# An antibody Fv against a GFA family protein

The starting design was an antibody Fv that sat with both variable domains against a GFA family protein from *Parvibaculum* sp. All structures and binding effects described here were computed, and none was measured in a laboratory.

Target sequence: MTVPFSGGCQCGAVRYEVSAEPLAVFLCHCRACQYESAGGPSVVVMVPEPAFKMTGTPKGHTVIADSGTPTTRCFCGECGTPLFGKPSGDFPFVMLRAGSMDDASWLKPHSTIWVSSAQPWAAISDDIPRFEGNPVM

Starting design: VH: QVQLQQSGPELVRPGASVKISCKASGYTDYFEGLNWVKQRPGQGLEWIGWIIALDDVTKYNEKFKGKATLTVDKSSSTAFMQLSSLTSEDSAVYFCATRQTSSGEYWGQGTTVTVSS VL: DIVMTQAAFSNPVTLGTSASISCRSSKSLKQYFNVVPLYWYLQRPGQSPQLLIYRASNLESGVPDRFSGSGSGTDFALRISRVEAEDVGVYYCGQYEDGTLTFGTGTKLELK

Computed backbone of the complex, before any changes:
């Protein structure tokens, strides 16, 4: 059962529930994702914002994504767990970090993005589409 | 229900500063920007800037850099805009506004600032 | 910087007939995942702006379905299928790209 699904930070101070299936799952190698994950790729799960409900208050840090769009990276202020990113501009999606999901075992990656900045030691599968930057629609 | 309640009208002298407030109540996404908008009498809408309450990051319209300063007090759920070195061109209604994509868009009632000698 | 252009006045309309208000951007608006950051507002005299249409074509909750939005790239339109007296006011388009909000110059809807 993949819907609804839940997640949160390691300490439990921030929790969320999502009432819709993911719209996409990306393996992202952009530099911002490398800083956040301390590695690469970051497993990014795109969900509709109306389906996302959260309790607790994360901390945030706003950066300019490689695409030029300001993005707020949200994390637990108590335990440091990265939770999600929220692009500015009334972007109607929440970009979850799969590591914050209670059960991420059912996720199926759709594509690998920002391979142009991928580290040479990162394994990149040939089984799904690759994009040098953001995916082409 | 989200509400944005703005401070009352201000009558100020040229060269002074004014600080107006926008208090949010209800459930507010702190990672969405809170925008400030200027409207002079009989004129259109002009974006001043936004602030993200979660980390205090701001973006300003170039026209308003040095004129407007945006801040937030998260403990009171109140945003502020300070206007400095006031001139008659600053006489306007000022709105705060935010879009909460899961629940809609909300506008404050407006704060009239009148700059007169 | 993106400039959003509107005519200052609509063609005058009779109550119950349709109206269309145009908005043109100085450059093509970016589209990410089928999201076009284009908005339509109505401001009635003495009131705050009211959002009608978000992301080019989506009707805001509580707004009558006689309002619709269309367009892409540089050309956008708001349509009112049956104009009512409460629809009188100034219509603004707005765009939000790269963290910058820009309003159109406003179009006053007039009745005959």
């Amino acid at each position: 059962m993949t819907v609804p699904f839940s997640g949160g930070c390691q300490c439990g101070a921030v929790r969320y529930e999502v009432s819709a299936e993911p719209l996409a799952v990306f393996l992202c190698h952009c530099r911002a994702c490398q800083y956040e994950s301390a590695g690469g790729p970051s497993v990014v799960v795109m969900v509709p914002e109306p389906a996302f409900k959260m309790t607790g208050t994360p901390k945030g840090h706003t950066v300019i994504a490689d695409s030029g769009t300001p993005t707020t990276r949200c994390f637990c202020g108590e335990c440091g767990t990265p939770l999600f990113g929220k692009p500015s501009g009334d972007f109607p999606f929440v970009m979850l970090r799969a590591g914050s999901m209670d059960d991420a075992s059912w996720l199926k990656p759709h594509s690998t993005i920002w391979v142009s900045s991928a580290q040479p030691w990162a394994a990149i599968s040939d089984d799904i589409p690759r994009f040098e930057g953001n995916p082409v629609m | 229900q989200v509400q944005l309640q703005q401070s009352g009208p201000e009558l100020v002298r040229p060269g002074a500063s004014v600080k107006i407030s926008c208090k949010a109540s209800g459930y507010t996404d702190y990672f969405e920007g809170l925008n400030w908008v200027k409207q002079r009498p009989g004129q259109g809408l002009e974006w001043i800037g936004w602030i993200i309450a979660l980390d205090d990051v701001t973006k300003y319209n170039e026209k308003f850099k040095g004129k407007a300063t945006l801040t937030v007090d998260k403990s009171s759920s109140t945003a502020f805009m300070q206007l400095s070195s006031l001139t008659s061109e600053d006489s306007a209604v000022y709105f705060c506004a935010t879009r909460q994509t899961s629940s809609g868009e909300y506008w404050g009632q407006g704060t009239t600032v009148t700059v007169s000698s | 910087d993106i400039v959003m252009t509107q005519a200052a006045f609509s063609n005058p309309v009779t109550l119950g007939t349709s109206a269309s208000i145009s908005c043109r951007s100085s450059k093509s608006l970016k589209q990410y995942f089928n999201v076009v950051p284009l908005y339509w507002y109505l401001q009635r005299p003495g009131q705050s702006p009211q959002l009608l249409i978000y992301r080019a074509s989506n009707l805001e909750s509580g707004v009558p379905d006689r309002f619709s939005g269309s367009g892409s790239g540089t050309d956008f339109a708001l349509r009112i299928s049956r104009v009512e007296a409460e629809d009188v006011g100034v219509y603004y388009c707005g765009q939000y790209e790269d963290g910058t909000l820009t309003f159109g110059t406003g179009t006053k809807l007039e009745l005959k």

The prefixes H: and L: mark heavy- and light-chain residues, and target residues carry no prefix. Numbering runs sequentially along each chain rather than following an antibody scheme.

CDR-H1 lay near E49 and K86, while CDR-H2 rested on the strand from K59 to T62. The light chain and CDR-H3 met the loop from S88 to P92, and CDR-L1 extended to M46, F93 and M137. Each candidate was made from, and compared with, the best design so far, called the reference.

## The target's strands and the loop around D90

The first candidate, combining H:D55P and L:F33M, was a far poorer predicted binder. H:D55 had hydrogen-bonded to T62 and its backbone, and L:F33 had rested against M46, F93 and M137. Proline lacks a polar side chain and methionine lacks a ring, but the candidate could not be placed reliably on the target, and neither mutation could be singled out.

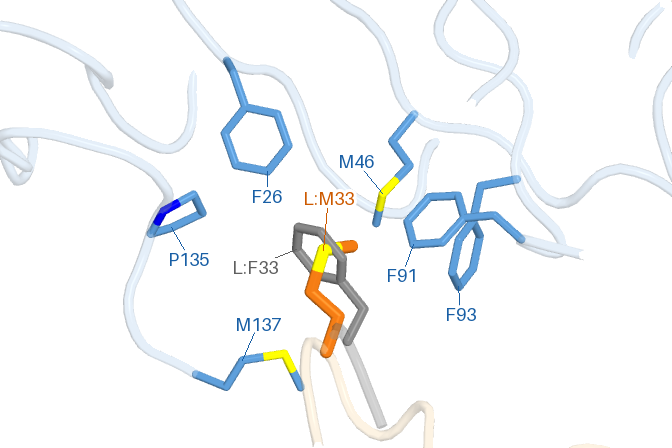
L:F33M near M46, F93 and M137, with the variant laid onto the earlier pose; close-ups show the old side chain in gray, the new in orange and target residues in blue. In every panel, a dashed line is a polar contact in that particular model; the text follows the consensus of the predictions, so the two can differ.

L:V35I was predicted to be neutral and was not retained. Isoleucine met P92 and F93 just as valine had, so its extra carbon reached no new partner.

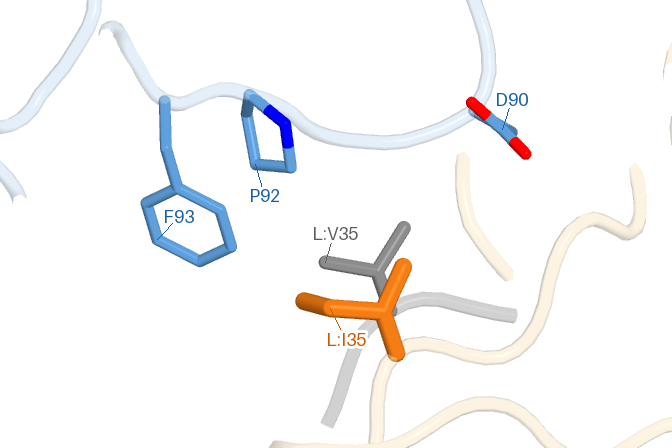
L:V35I beside D90, P92 and F93.

In CDR-L2, L:R55L was predicted to impair binding. Leucine preserved the contact with P92 but could not replace the salt bridge to D90, and L:Y39 lost its hold on D90 as well. This suggested that the acidic side chain needed polar partners.

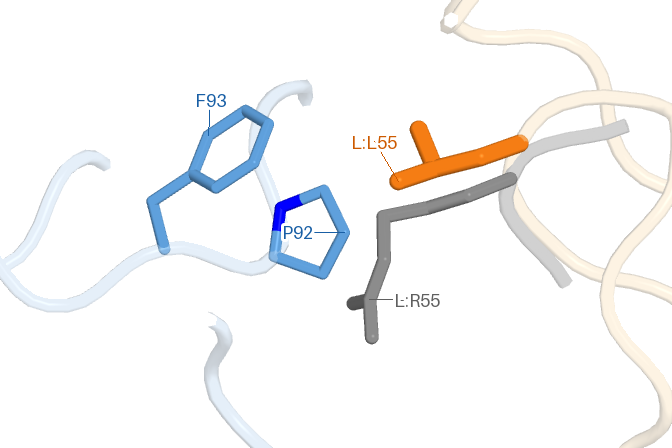
L:R55L near P92 and F93, with the old binder laid onto the new pose.

H:F31T, in CDR-H1, gave a better predicted binder and became the reference. The phenyl ring had lain against F84 and K86, whereas threonine touched T72. H:D29 gained a salt bridge to K86, and H:E32 no longer sat close to the like-charged E49. The smaller residue may have let the loop arrange its charges more favorably.

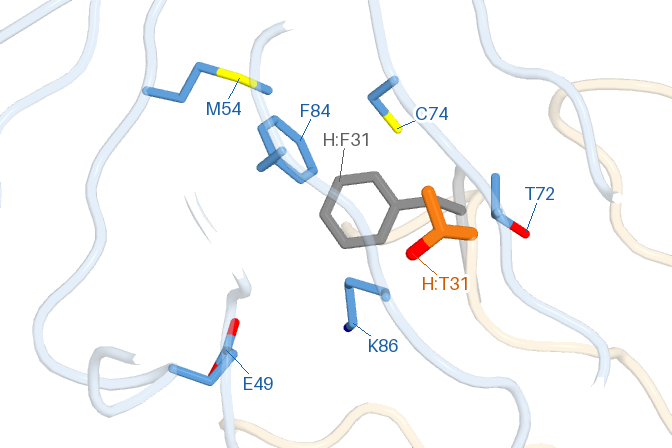
H:F31T among T72, C74, F84 and K86.

The CDR-H3 mutation H:R99L was predicted to be deleterious. Arginine had lain against D90 and formed a salt bridge with it, while leucine made no lasting target contact. Again, a hydrocarbon appeared to be a poor substitute for a positive charge beside D90.

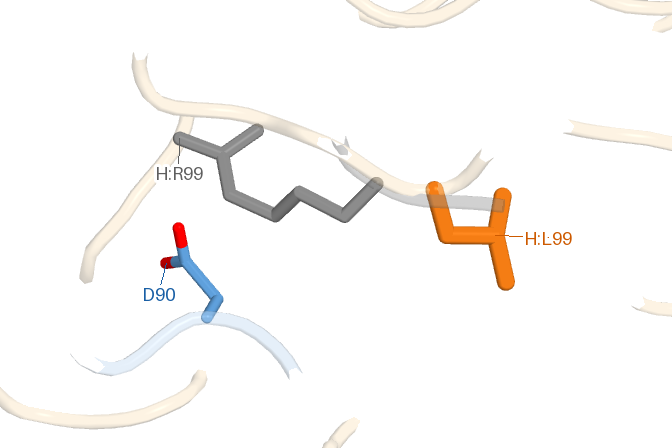
H:R99L beside D90.

Together, L:F33L and L:R55I were predicted to be damaging. Leucine kept the ring's contacts with F26 and P135 but traded F91 for M137. Isoleucine kept P92 and gave up the salt bridge to D90. The pose shifted, and H:R99 also lost its bridge. The outcome agreed with L:R55L, though the share due to L:F33L remained unknown.

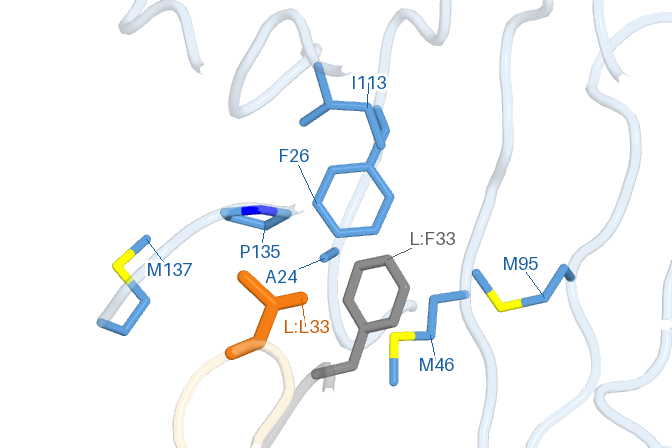
L:F33L near F26, M95, P135 and M137.

## The light-chain loops and CDR-H3

L:N34G was predicted to improve binding and joined H:F31T in the reference. Asparagine had only grazed M137, glycine made no persistent contact, and H:T101 came to rest against E49. These changes explained little. Glycine may have eased the turn of CDR-L1 between L:F33 and L:V35.

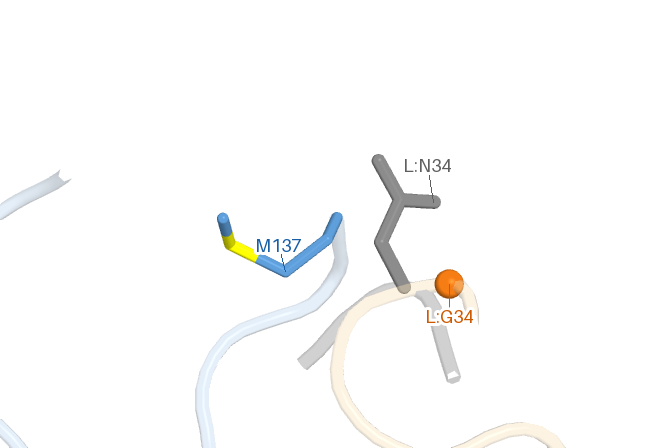
L:N34G near M137.

A poorer predicted binder resulted from L:Y96Q in CDR-L3. Tyrosine had covered S88 and G89 and hydrogen-bonded to S88, but glutamine merely brushed G89. Although also capable of hydrogen bonding, it probably lacked the broad, rigid surface needed to lie along this loop.

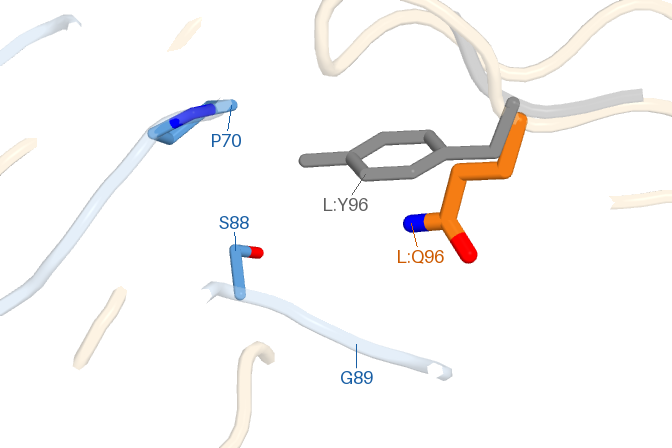
L:Y96Q near P70, S88 and G89.

Nearby, L:G99M was predicted to be deleterious. Glycine had lightly touched G68 and P70, whereas methionine pressed against P70, S88 and G89. However, the hydrogen bonds from L:Y96 to S88 and from L:Y39 to the G89 backbone disappeared, although L:Y39 gained one to D90. The added side chain seemed to disturb its neighbors' fit.

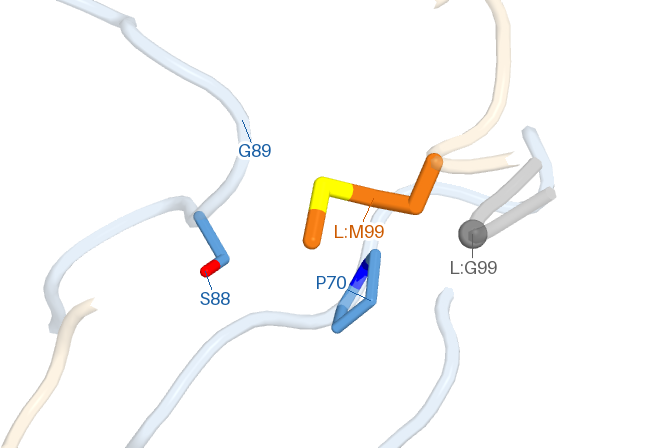
L:G99M near P70, S88 and G89.

H:T101G was predicted to be tolerated, without an advantage, and the reference stood. Threonine's contact with E49 gave way to a faint one between glycine and D90, suggesting that this CDR-H3 side chain contributed little.

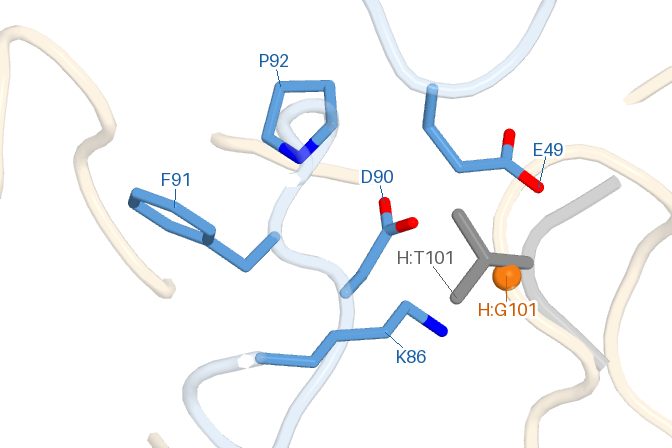
H:T101G near E49, K86 and D90.

The pair H:R99H and L:K30S was predicted to impair binding. Histidine, shorter than arginine and mostly uncharged at neutral pH, only skimmed S88 through D90 and formed no salt bridge. Serine lost the lysine's marginal contact with S67. Given H:R99L, the missing bridge was the likelier cause, though the mutations were not separated.

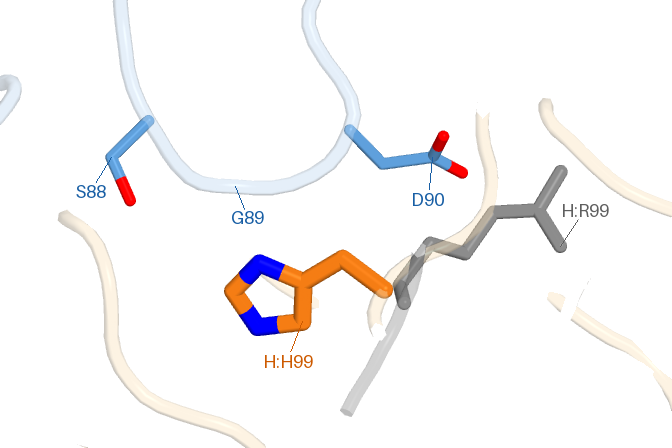
H:R99H near S88, G89 and D90.

Combining H:V57A with L:P37L produced a far better predicted binder, and both were carried forward. In CDR-H2, alanine retained valine's contact with T62. In CDR-L1, proline had made no stable contact, but leucine reached G89, D90 and F91. L:Y32 also gained F93, and L:D98 formed a hydrogen bond to T69. Leucine plausibly filled space against the target loop, but neither mutation was tested alone.

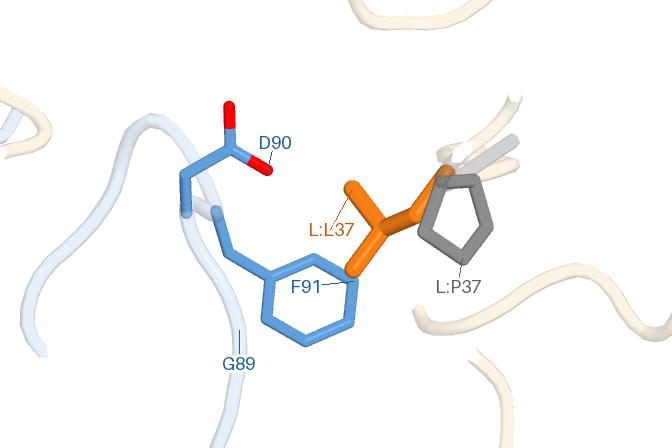
L:P37L against G89, D90 and F91.

H:T101S was predicted to be neutral and was set aside. Serine touched E49 as threonine had, which, like the glycine result, implied a permissive position.

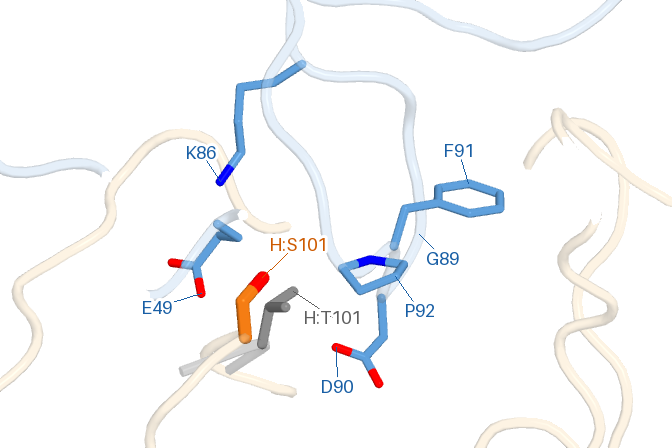
H:T101S near E49, K86 and D90.

## The surface around T62 and P70

The candidate carrying H:W50S and L:Y32T was a poorer predicted binder. Tryptophan in CDR-H2 had rested on P70, which serine did not reach. Tyrosine in CDR-L1 had spanned T69, P87, F91 and F93, of which threonine kept only F91. Both mutations removed aromatic surface, and either or both could have been responsible.

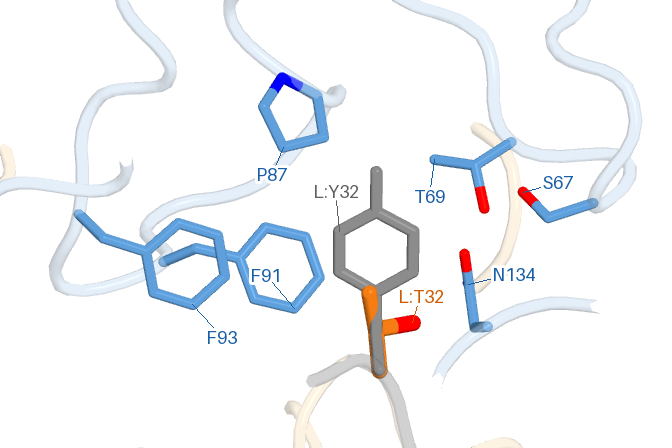
L:Y32T near T69, P87, F91 and F93.

H:L54Q was predicted to be damaging. Leucine had lain along K59 and G60, while glutamine touched G60 and T72 and hydrogen-bonded to the P58 backbone. Meanwhile, K86 lost its hydrogen bond with H:T31 and its salt bridge with H:E32, and L:D98 lost its bond to T69. The new polar contact apparently did not repay these losses.

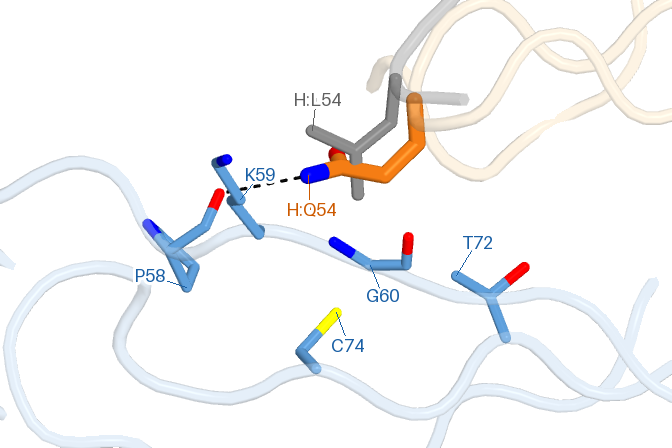
H:L54Q near P58, K59, G60 and T72.

Binding was predicted to be severely impaired by H:D29N with H:I52P. Neutral asparagine lost the salt bridge to K86. Isoleucine had only grazed T62 and T72, and proline still grazed T62. The H:T31 bond to K86 and the H:W50 contact with P70 also vanished. The lost charge, a CDR-H2 backbone distorted by proline, or both might have accounted for this.

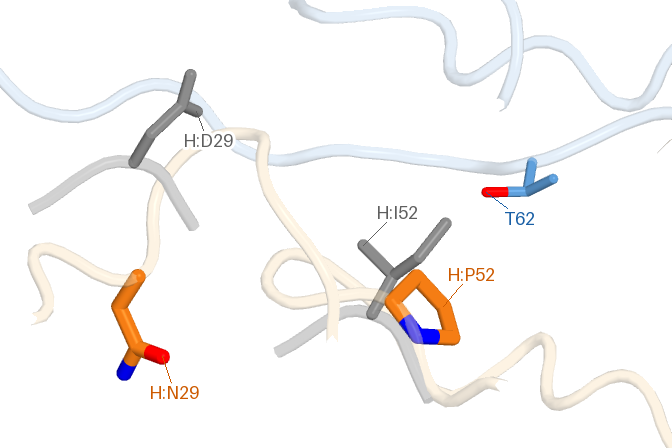
H:D29N and H:I52P, with target T62 drawn and the old binder laid onto the new pose.

L:G99S gave a far poorer predicted binder. Glycine had brushed P70 and S88. Serine sat more firmly on P70, but the adjacent L:D98 lost both its contact with G68 and its hydrogen bond to T69. Since methionine had also been unfavorable, the position probably needed glycine's compactness or backbone freedom, although the contacts did not fully explain so large an effect.

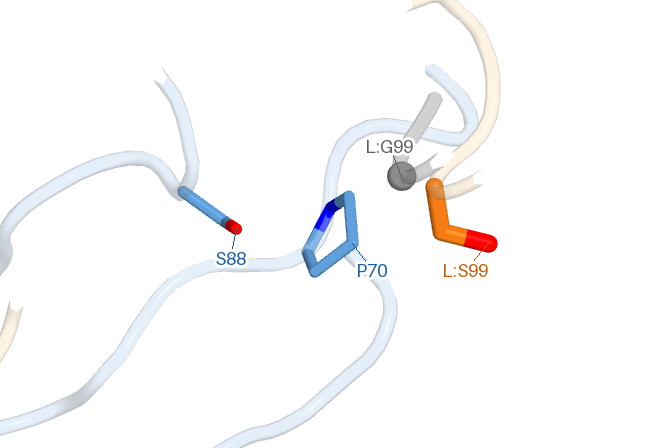
L:G99S near P70 and S88.

## The interface as a whole

The best design carried H:F31T, H:V57A, L:N34G and L:P37L. It was a far better predicted binder than the starting design, and its interface was modelled with confidence.

Final design: VH: QVQLQQSGPELVRPGASVKISCKASGYTDYTEGLNWVKQRPGQGLEWIGWIIALDDATKYNEKFKGKATLTVDKSSSTAFMQLSSLTSEDSAVYFCATRQTSSGEYWGQGTTVTVSS VL: DIVMTQAAFSNPVTLGTSASISCRSSKSLKQYFGVVLLYWYLQRPGQSPQLLIYRASNLESGVPDRFSGSGSGTDFALRISRVEAEDVGVYYCGQYEDGTLTFGTGTKLELK

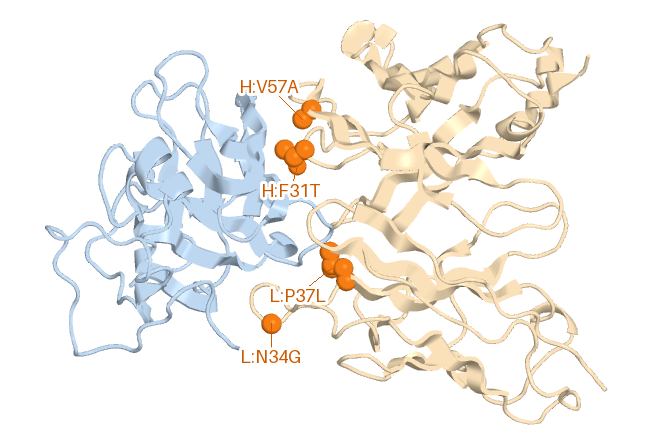
The final complex, with the target in pale blue, the binder in pale orange and side chains that differ from the start as orange spheres.

The predictions favored a binder that enclosed the target loop from S88 to P92. D90 called for arginines at H:99 and L:55, and S88 and G89 for tyrosine at L:96. Leucine at L:37 lay against G89 through F91, although its benefit was seen only together with alanine at H:57.

K86 was best served by a small polar residue at H:31, flanked by acidic H:D29 and H:E32. Leucine was preferred to glutamine at H:54, and H:D55 supplied hydrogen bonds to T62. Aromatic L:Y32 and L:F33 covered the hydrophobic surface around F93, and H:W50 covered P70. Support for H:D29, H:D55 and these three rings came only from modelled contacts and paired mutations.

Glycine was favored at L:34 and L:99, whereas H:101 and L:35 tolerated the modest changes tried. The predictions argued against removing the positive charges at D90, stripping aromatic surface, placing proline in CDR-H2, or adding a side chain at L:99, where new contacts came at the expense of neighboring hydrogen bonds.